The target was 2-C-methyl-D-erythritol 4-phosphate cytidylyltransferase from the PVC group: MFNGHKVGALLLMGGRGERFCSQVPKQFALLGGKPLYRYALHTFLQTGFFDQIVLVCHPDWMEMVRGEEGVCVVEGGATRQKSSFLGVAAFSPMPDFVLIHDAVRPFVTKEIVERNLHAVIAGGAVDTCIPSADTLVFAPGKEKVQSIPNREDFLRGQTPQTFRLSWLLEAQNKAEQEGICNASDDCHLLLNAGFPVSVVRGSEENIKVTVDFDLVIAEALMQNRQISC

The starting binder was a nanobody: QVQLQESGGGLVQPGGSLRLSCAASGFTSSIVNMRWYRQAPGEEREFVAFIRIKNDRTNYADSVKGRFTISRDNGKNTLYLQMNSLKPEDTAVYFCVAFVYFGGLSWGQGTQVTVSS

Modelled complex:
């Protein structure tokens, strides 16, 4: 419950596991002796806001999350878009709002969660974003720069992304009927269905761990947070 | 795509039993899970029970645990709700609901259950 509303969290564990040095999928790579996915899961449990938490896990890795307490584990699909749908389908009862988060973003905070939940109640769909420190370049085909937009007009998308459940279901259905089958996020689907999407501030520390170097950064961030002077 | 027809509602005394049925038709292979919801007069719809088609995993509202049982007949595309030890608080319209691939939620028309002496 959050401000009298039923809320669910959906943690997307990822599809195929690209190997890290340890030959496990990145969501199971160890950070401070714990799998990456447990950091975000712990944050969600500690908020006390979520009536249900669903983990969406690739079939090959279901055994690694069996017995995880306080959550419902379900098998994912072939794409992130399908996995998001299957995760939503697993809620019982259906919540009013669903917060969707990538398991490879271990440093989501209670404040980011609160911003998402306040904004979704007011606006129906929310994207967590930060400004870009770098110049953005438009280069279709990735070999020549075609234009350089004003970066102040653009934001970098993160997760969580949070939605009124009825809007998300309608958007997911419309996307599938229109042959959109591999969208990179759910906010794209909401815009395609004609729903507005609000922005809340994320954090530069809310990194996505995708390659081995990101794990080095994550280790440093974890140590810095533990060592407060 | 999916049509739902509830039956088995009626008037029953406190402590009695009823069995609700829901016949599913149309593109039933697209159903991911099925549910029962109920709505008392002047109130919002309330979750009652859930069953996942793939593995028959169930979940229940706290108010009905131990008294109600959701089940299905694989051969007949029929969902059931066995309601035992009925109380006046169980008086509501009961809705069968299917969660459908690329269709979201499909709702039945509802069946009235009245528990009174």
């Amino acid at each position: 419950m959050f401000n009298g509303h039923k809320v669910g969290a959906l943690l997307l564990m990822g599809g195929r596991g690209e190997r890290f040095c340890s030959q496990v999928p990145k969501q199971f790579a160890l950070l401070g002796g714990k799998p990456l996915y447990r950091y975000a899961l712990h944050t969600f449990l500690q908020t006390g806001f979520f009536d249900q938490i669903v983990l969406v896990c690739h079939p090959d890795w279901m055994e690694m999350v069996r017995g995880e307490e306080g959550v419902c584990v379900v098998e994912g699909g072939a794409t992130r878009q399908k996995s998001s749908f299957l995760g939503v389908a697993a809620f019982s009862p259906m919540p009013d709002f669903v917060l969707i988060h990538d398991a490879v973003r271990p440093f989501v905070t209670k404040e980011i969660v609160e911003r998402n939940l306040h904004a979704v109640i007011a606006g129906g769909a929310v994207d967590t974003c930060i400004p870009s420190a770098d110049t953005l370049v438009f280069a279709p085909g990735k070999e020549k720069v075609q234009s350089i937009p004003n970066r102040e007009d653009f934001l970098r998308g993160q997760t969580p992304q949070t939605f009124r459940l009825s809007w998300l279901l309608e958007a997911q259905n419309k996307a599938e009927q229109e042959g959109i089958c591999n969208a990179s996020d759910d906010c794209h689907l909401l815009l395609n269905a004609g729903f507005p999407v609000s922005v809340v501030r994320g954090s530069e520390e809310n990194i996505k761990v995708t390659v081995d170097f990101d794990l080095v950064i994550a280790e440093a961030l974890m140590q810095n947070r533990q060592i407060s002077c | 795509q999916v049509q739902l027809q509830e039956s088995g509602g009626g008037l029953v005394q406190p402590g009695g039993s009823l069995r609700l049925s829901c016949a599913a038709s149309g593109f039933t292979s697209s159903i991911v899970n099925m549910r029962w919801y109920r709505q008392a007069p002047g109130e919002e719809r309330e979750f009652v029970a859930f069953i996942r088609i793939k593995n028959d995993r169930t979940n229940y509202a706290d108010s009905v645990k131990g008294r109600f049982t959701i089940s299905r007949d694989n051969g007949k595309n029929t969902l059931y709700l066995q309601m035992n030890s009925l109380k006046p608080e169980d008086t509501a319209v009961y809705f069968c609901v299917a969660f459908v691939y690329f269709g979201g939620l499909s709702w039945g028309q509802g069946t009235q259950v009245t528990v009174s002496s």

The site comprised target helix residues from Gln81 to Ala90, the following loop through Met94, a strand from Cys72 to Glu75, and a helical surface bearing Leu169, Asn173 and Glu176. Numbering is sequential along each chain, not by an antibody scheme. All structures and binding effects described here were predicted by computation, and none was measured in a laboratory.

Initially, binder Asn33, Arg35, Tyr37 and Asn59 hydrogen-bonded to the target backbone between Ala89 and Met94. Binder Lys54 paired with target Glu75, while CDR3 covered a largely hydrophobic patch around target Phe85, Met94 and Leu169.

The first binder mutant, p.Lys54Phe in CDR2, was predicted to bind far worse than the starting design. A neutral ring could not reproduce the lysine's salt bridge to target Glu75, which probably explains why no reliable binding arrangement emerged.

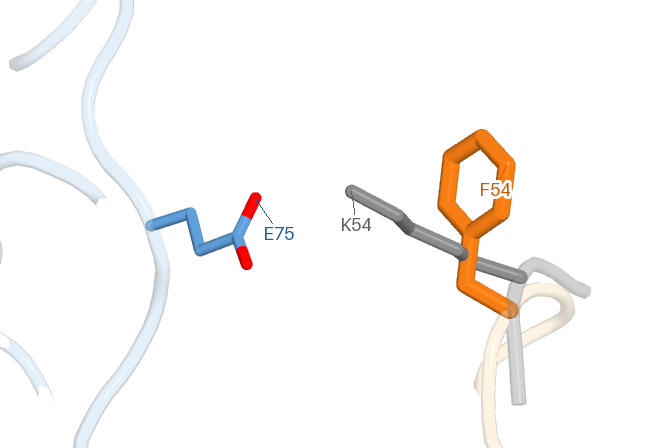
The p.Lys54Phe replacement, with the old side chain gray, the new one orange and target Glu75 blue. Here and below, any dashes link polar atoms that lie close in one sampled model; only those that persist from model to model count as bonds in the text.

In CDR3, p.Phe99Leu was predicted to strengthen binding. Leucine kept the contacts with target Phe85, Ala89 and Leu169 but gave up Val88 and Met94. Meanwhile, binder Tyr37 gained packing against target Met94, and binder Phe102 gained packing against target Lys82 and a backbone-to-backbone hydrogen bond with Asn173. The smaller hydrophobe may have let its neighbours settle closer. This became the best design so far.

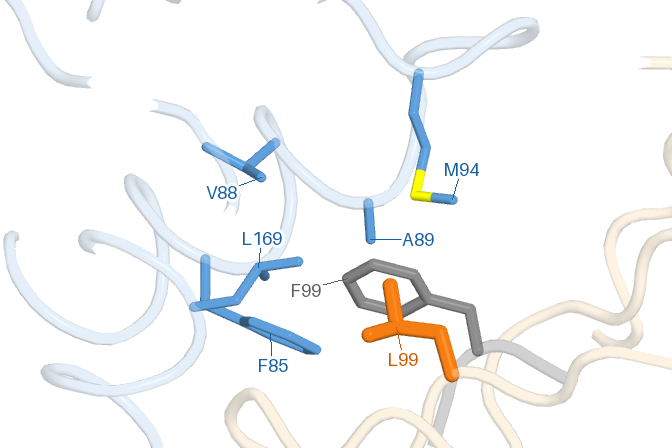
The p.Phe99Leu replacement among target Phe85, Val88, Ala89, Met94 and Leu169.

On that background, p.Gly103Pro made predicted binding much weaker. Glycine had only grazed target Phe85, Leu169, Gln172 and Asn173, yet with proline the nanobody could not be placed with confidence. The loop may have needed glycine's small size or backbone freedom.

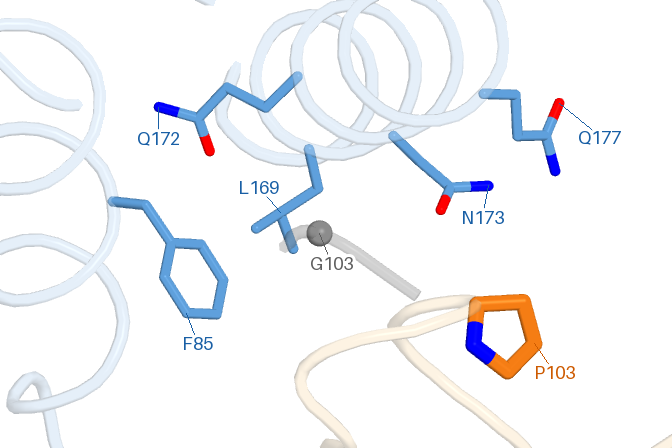
The p.Gly103Pro mutant laid onto the earlier pose, beside target Phe85, Leu169, Gln172 and Asn173.

The modelled interface deteriorated with p.Tyr101Trp. Tyrosine had rested against target Phe85, and tryptophan kept that contact while also reaching Leu86. The contacts therefore did not explain the setback.

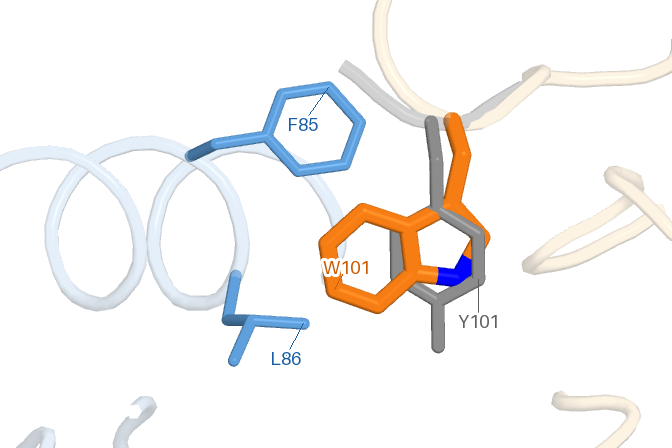
The p.Tyr101Trp replacement beside target Phe85 and Leu86.

One residue along, p.Phe102Tyr was predicted to impair binding. Tyrosine still packed against target Glu176 and added a hydrogen bond to it, but lost the packing with target Lys82 and Phe85 and the backbone bond to Asn173. The new polar contact apparently did not repay the cost of accommodating a hydroxyl.

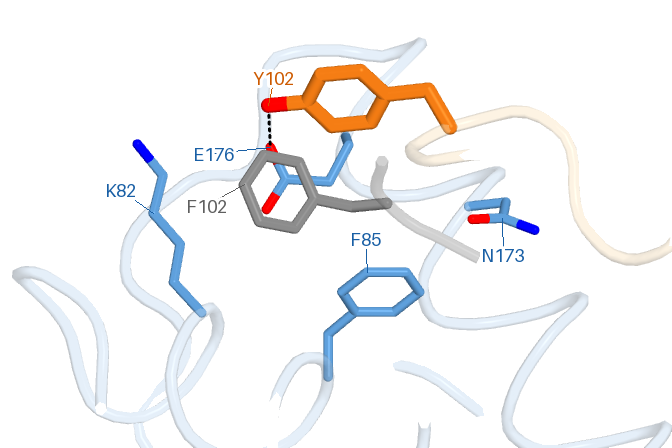
The p.Phe102Tyr replacement with target Lys82, Phe85, Asn173 and Glu176.

The p.Leu99Asn mutant was predicted to bind far worse than the best design so far. Of leucine's target partners, Phe85, Ala89 and Leu169, asparagine retained only Ala89, and binder Phe102 lost its hold on target Phe85 and Asn173. An amide is costly to bury without hydrogen-bond partners, so it probably suited this greasy patch less than either leucine or phenylalanine.

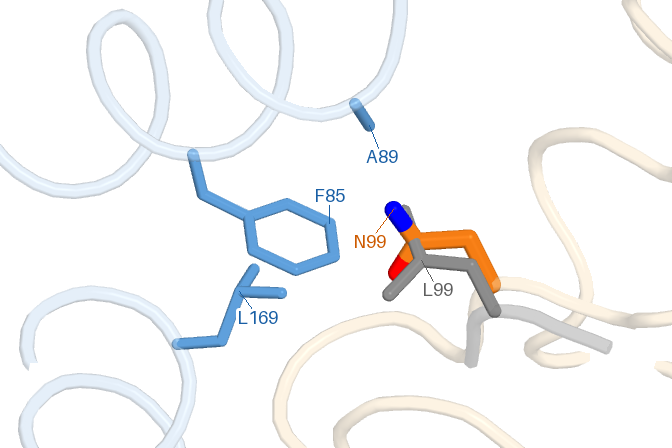
The p.Leu99Asn replacement among target Phe85, Ala89 and Leu169.

Back in CDR2, p.Asn59Gln was predicted to weaken binding sharply. Asparagine had hydrogen-bonded to both the backbone and the side chain of target Ser92, whereas the mutant gave no dependable model of the complex. Glutamine carries the same amide one methylene further out, suggesting that exact reach mattered.

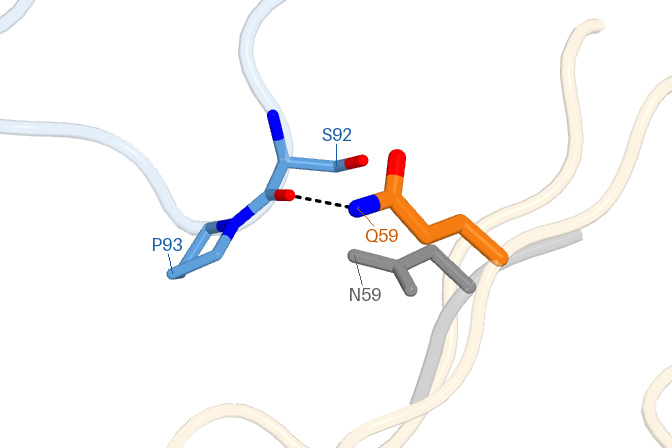
The p.Asn59Gln replacement beside target Ser92 and Pro93.

With p.Gly103Ala, the modelled interface deteriorated severely. Of glycine's glancing contacts, only that with target Asn173 remained, and binder Phe102 lost its packing against target Phe85 and its backbone bond to Asn173. Together with the proline result, this suggested that even a small side chain here disturbed the loop.

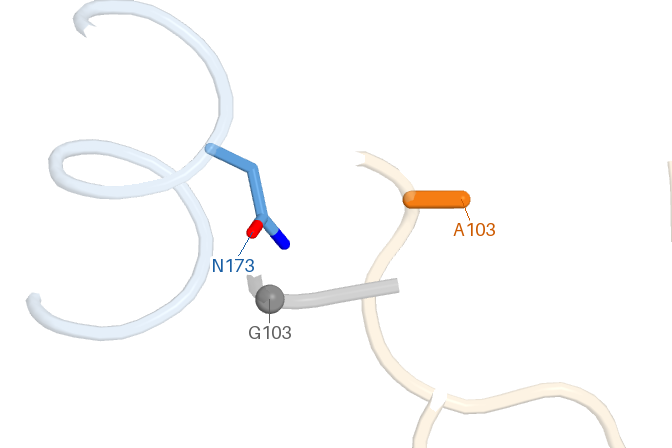
The p.Gly103Ala replacement near target Asn173, with the old binder laid onto the new pose.

Predicted binding was much weaker for p.Phe102Trp. The indole packed only against target Glu176, without phenylalanine's contacts to Lys82, Phe85 and Asn173. As tryptophan cost more than tyrosine had, increasing bulk was a plausible cause.

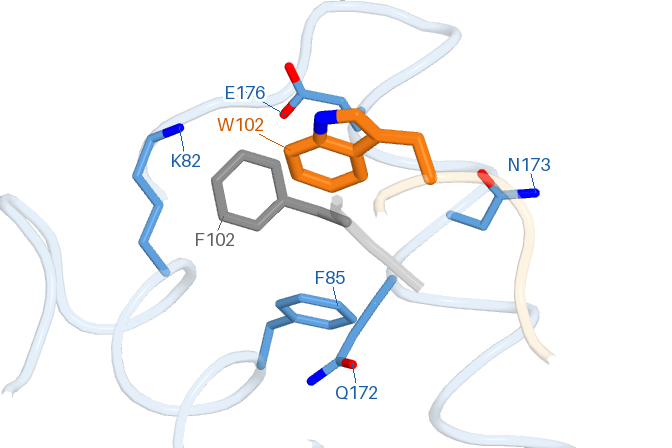
The p.Phe102Trp replacement with target Lys82, Phe85, Asn173 and Glu176.

The p.Lys54Tyr replacement was predicted to impair binding greatly. The charge that had paired with target Glu75 was gone, and no convincing complex formed in the model. Both aromatic replacements thus pointed to the salt bridge, for which a hydroxyl seemed no substitute.

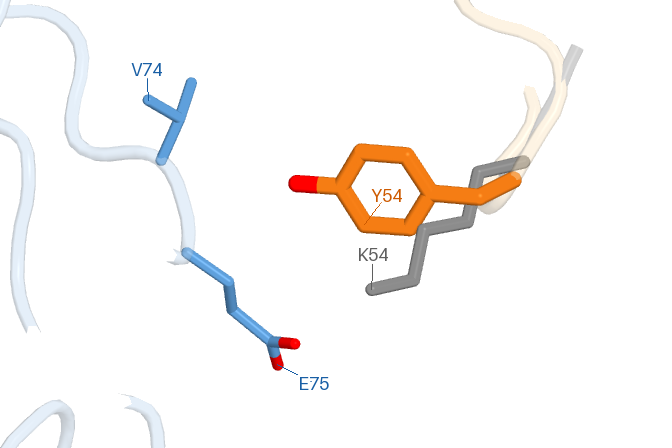
The p.Lys54Tyr replacement beside target Val74 and Glu75.

In CDR1, the p.Arg35Ile mutant was predicted to bind worse. Arginine had hydrogen-bonded to the backbone of target Ala89 and Phe91 and lain against Met94; isoleucine, short and without a side-chain donor, merely brushed Met94. Binder Tyr37 lost its hydrogen bond to target Met94, and binder Phe47 and Leu105 lost packing with target Ser92 and Met94, respectively. A new bond from binder Arg52 to the target Ala89 backbone apparently could not compensate.

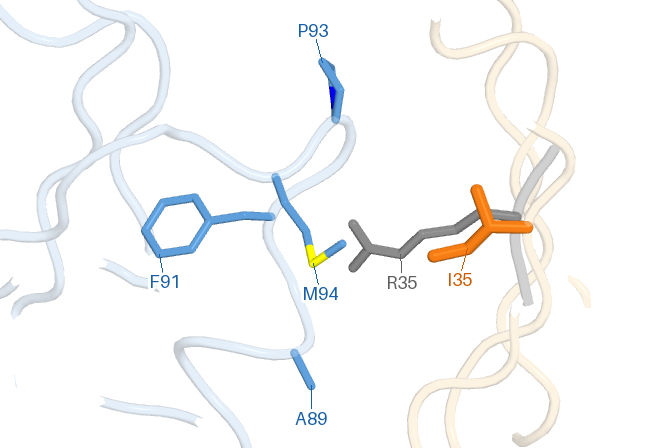
The p.Arg35Ile replacement with target Ala89, Phe91, Pro93 and Met94.

Predicted binding fell steeply with p.Leu105Phe in CDR3. Leucine had nestled against target Met94 and Leu169, while phenylalanine left the nanobody's placement uncertain. Both are hydrophobic, so the larger, rigid ring was probably the wrong shape for the space.

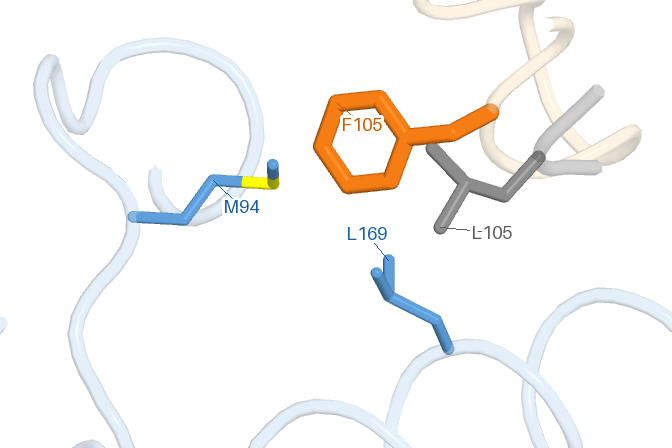
The p.Leu105Phe replacement beside target Met94 and Leu169.

In CDR1, p.Asn33Ser was predicted to improve binding. Serine preserved the hydrogen bond to the target Ala89 backbone, and binder Val32, Phe50 and Arg52 gained packing against target Ala89, Ala90 and Val74, respectively. Making the same bond with a shorter side chain may have drawn the surfaces together. Ser33 joined Leu99 in the best design so far.

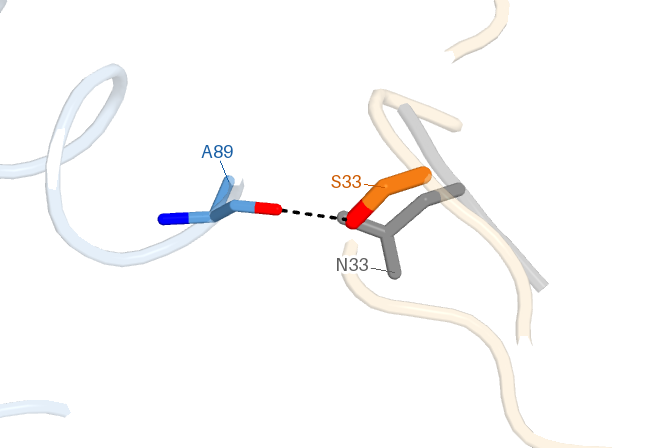
The p.Asn33Ser replacement beside target Ala89.

The charge reversal p.Arg52Glu in CDR2 left predicted binding about the same. Arginine had packed against target Val74 and hydrogen-bonded to the Leu86 backbone, whereas glutamate only skimmed target Val74 and Ala90. Those arginine contacts seemed to contribute little on balance, but the replacement was not carried forward.

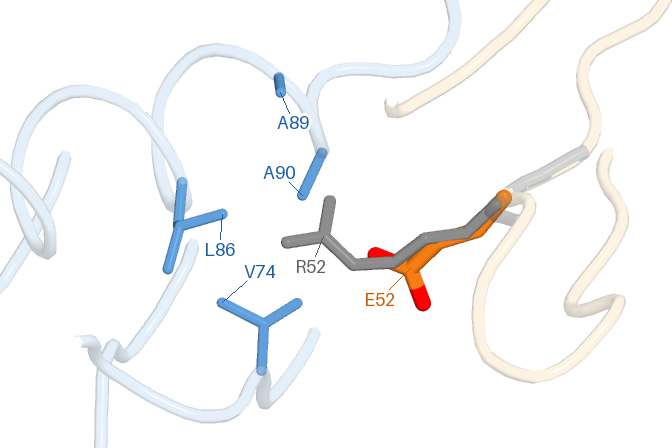
The p.Arg52Glu replacement with target Val74, Leu86, Ala89 and Ala90.

The p.Phe102Pro mutant was predicted to bind better. Proline retained packing against target Glu176 and gave up Lys82, Phe85 and the backbone bond to Asn173. Tyrosine and tryptophan had lost those contacts too, so that loss alone could not explain their outcomes. Here, binder Tyr101 gained packing against target Lys82 and a hydrogen bond to Glu176, while releasing target Leu86. The compact, constrained proline may have shaped the loop to position its neighbour better, and it was kept in the best design so far.

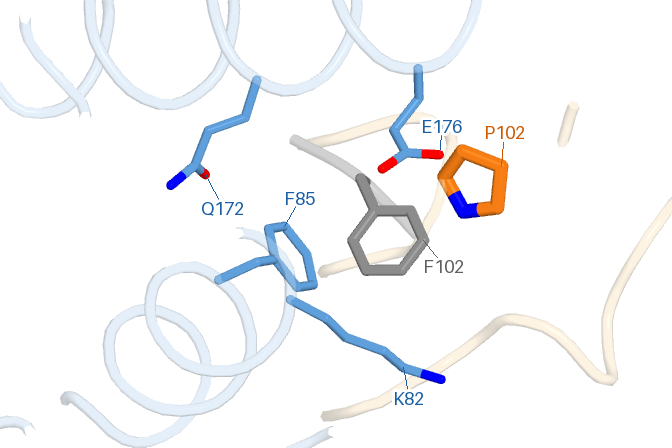
The p.Phe102Pro replacement with target Lys82, Phe85, Gln172 and Glu176.

In CDR1, p.Ser33Arg was predicted to weaken binding drastically. Serine had bonded to the target Ala89 backbone, but arginine yielded no trustworthy arrangement of the two proteins. Although it can donate hydrogen bonds, it was probably too long for a position where serine had outperformed asparagine.

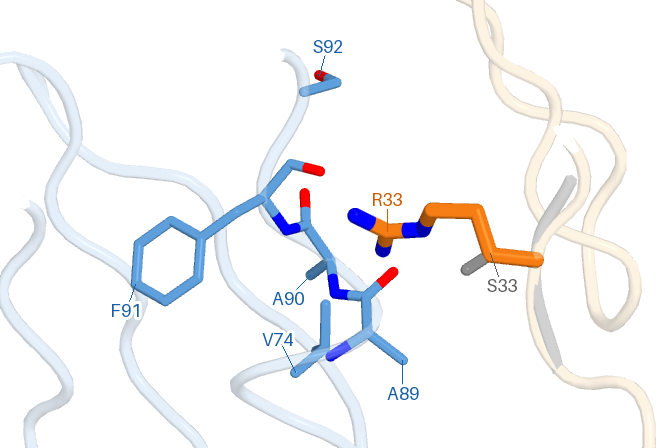
The p.Ser33Arg mutant laid onto the earlier pose, near target Val74 and Ala89 to Ser92.

The best design overall combined p.Asn33Ser, p.Phe99Leu and p.Phe102Pro. Its interface was modelled with confidence, and it was predicted to bind far better than the starting nanobody.

Its sequence was: QVQLQESGGGLVQPGGSLRLSCAASGFTSSIVSMRWYRQAPGEEREFVAFIRIKNDRTNYADSVKGRFTISRDNGKNTLYLQMNSLKPEDTAVYFCVALVYPGGLSWGQGTQVTVSS

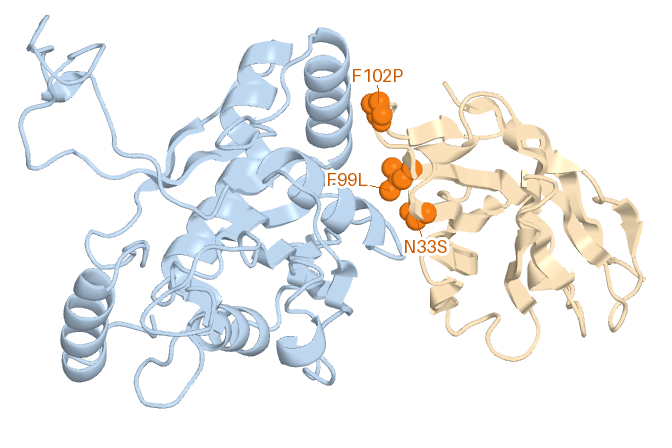
The whole final complex, with the target pale blue, the binder pale orange and the side chains that differ from the start as orange spheres.

For this target, the predictions favoured closely fitted hydrogen bonds to the backbone between Ala89 and Met94, supplied by the binder's short Ser33, long Arg35, Tyr37 and Asn59, with Phe47 and Phe50 packing alongside. They also favoured a positive charge at binder position 54, opposite target Glu75. Over the hydrophobic patch and the adjoining helix, they preferred medium-sized aliphatic side chains at binder positions 99 and 105, tyrosine at 101, a compact proline at 102 and glycine at 103. They argued against aromatics at 54, a polar amide at 99, a short hydrophobe at 35, replacing the glycine at 103, and added length or bulk at 33, 59, 101, 102 or 105.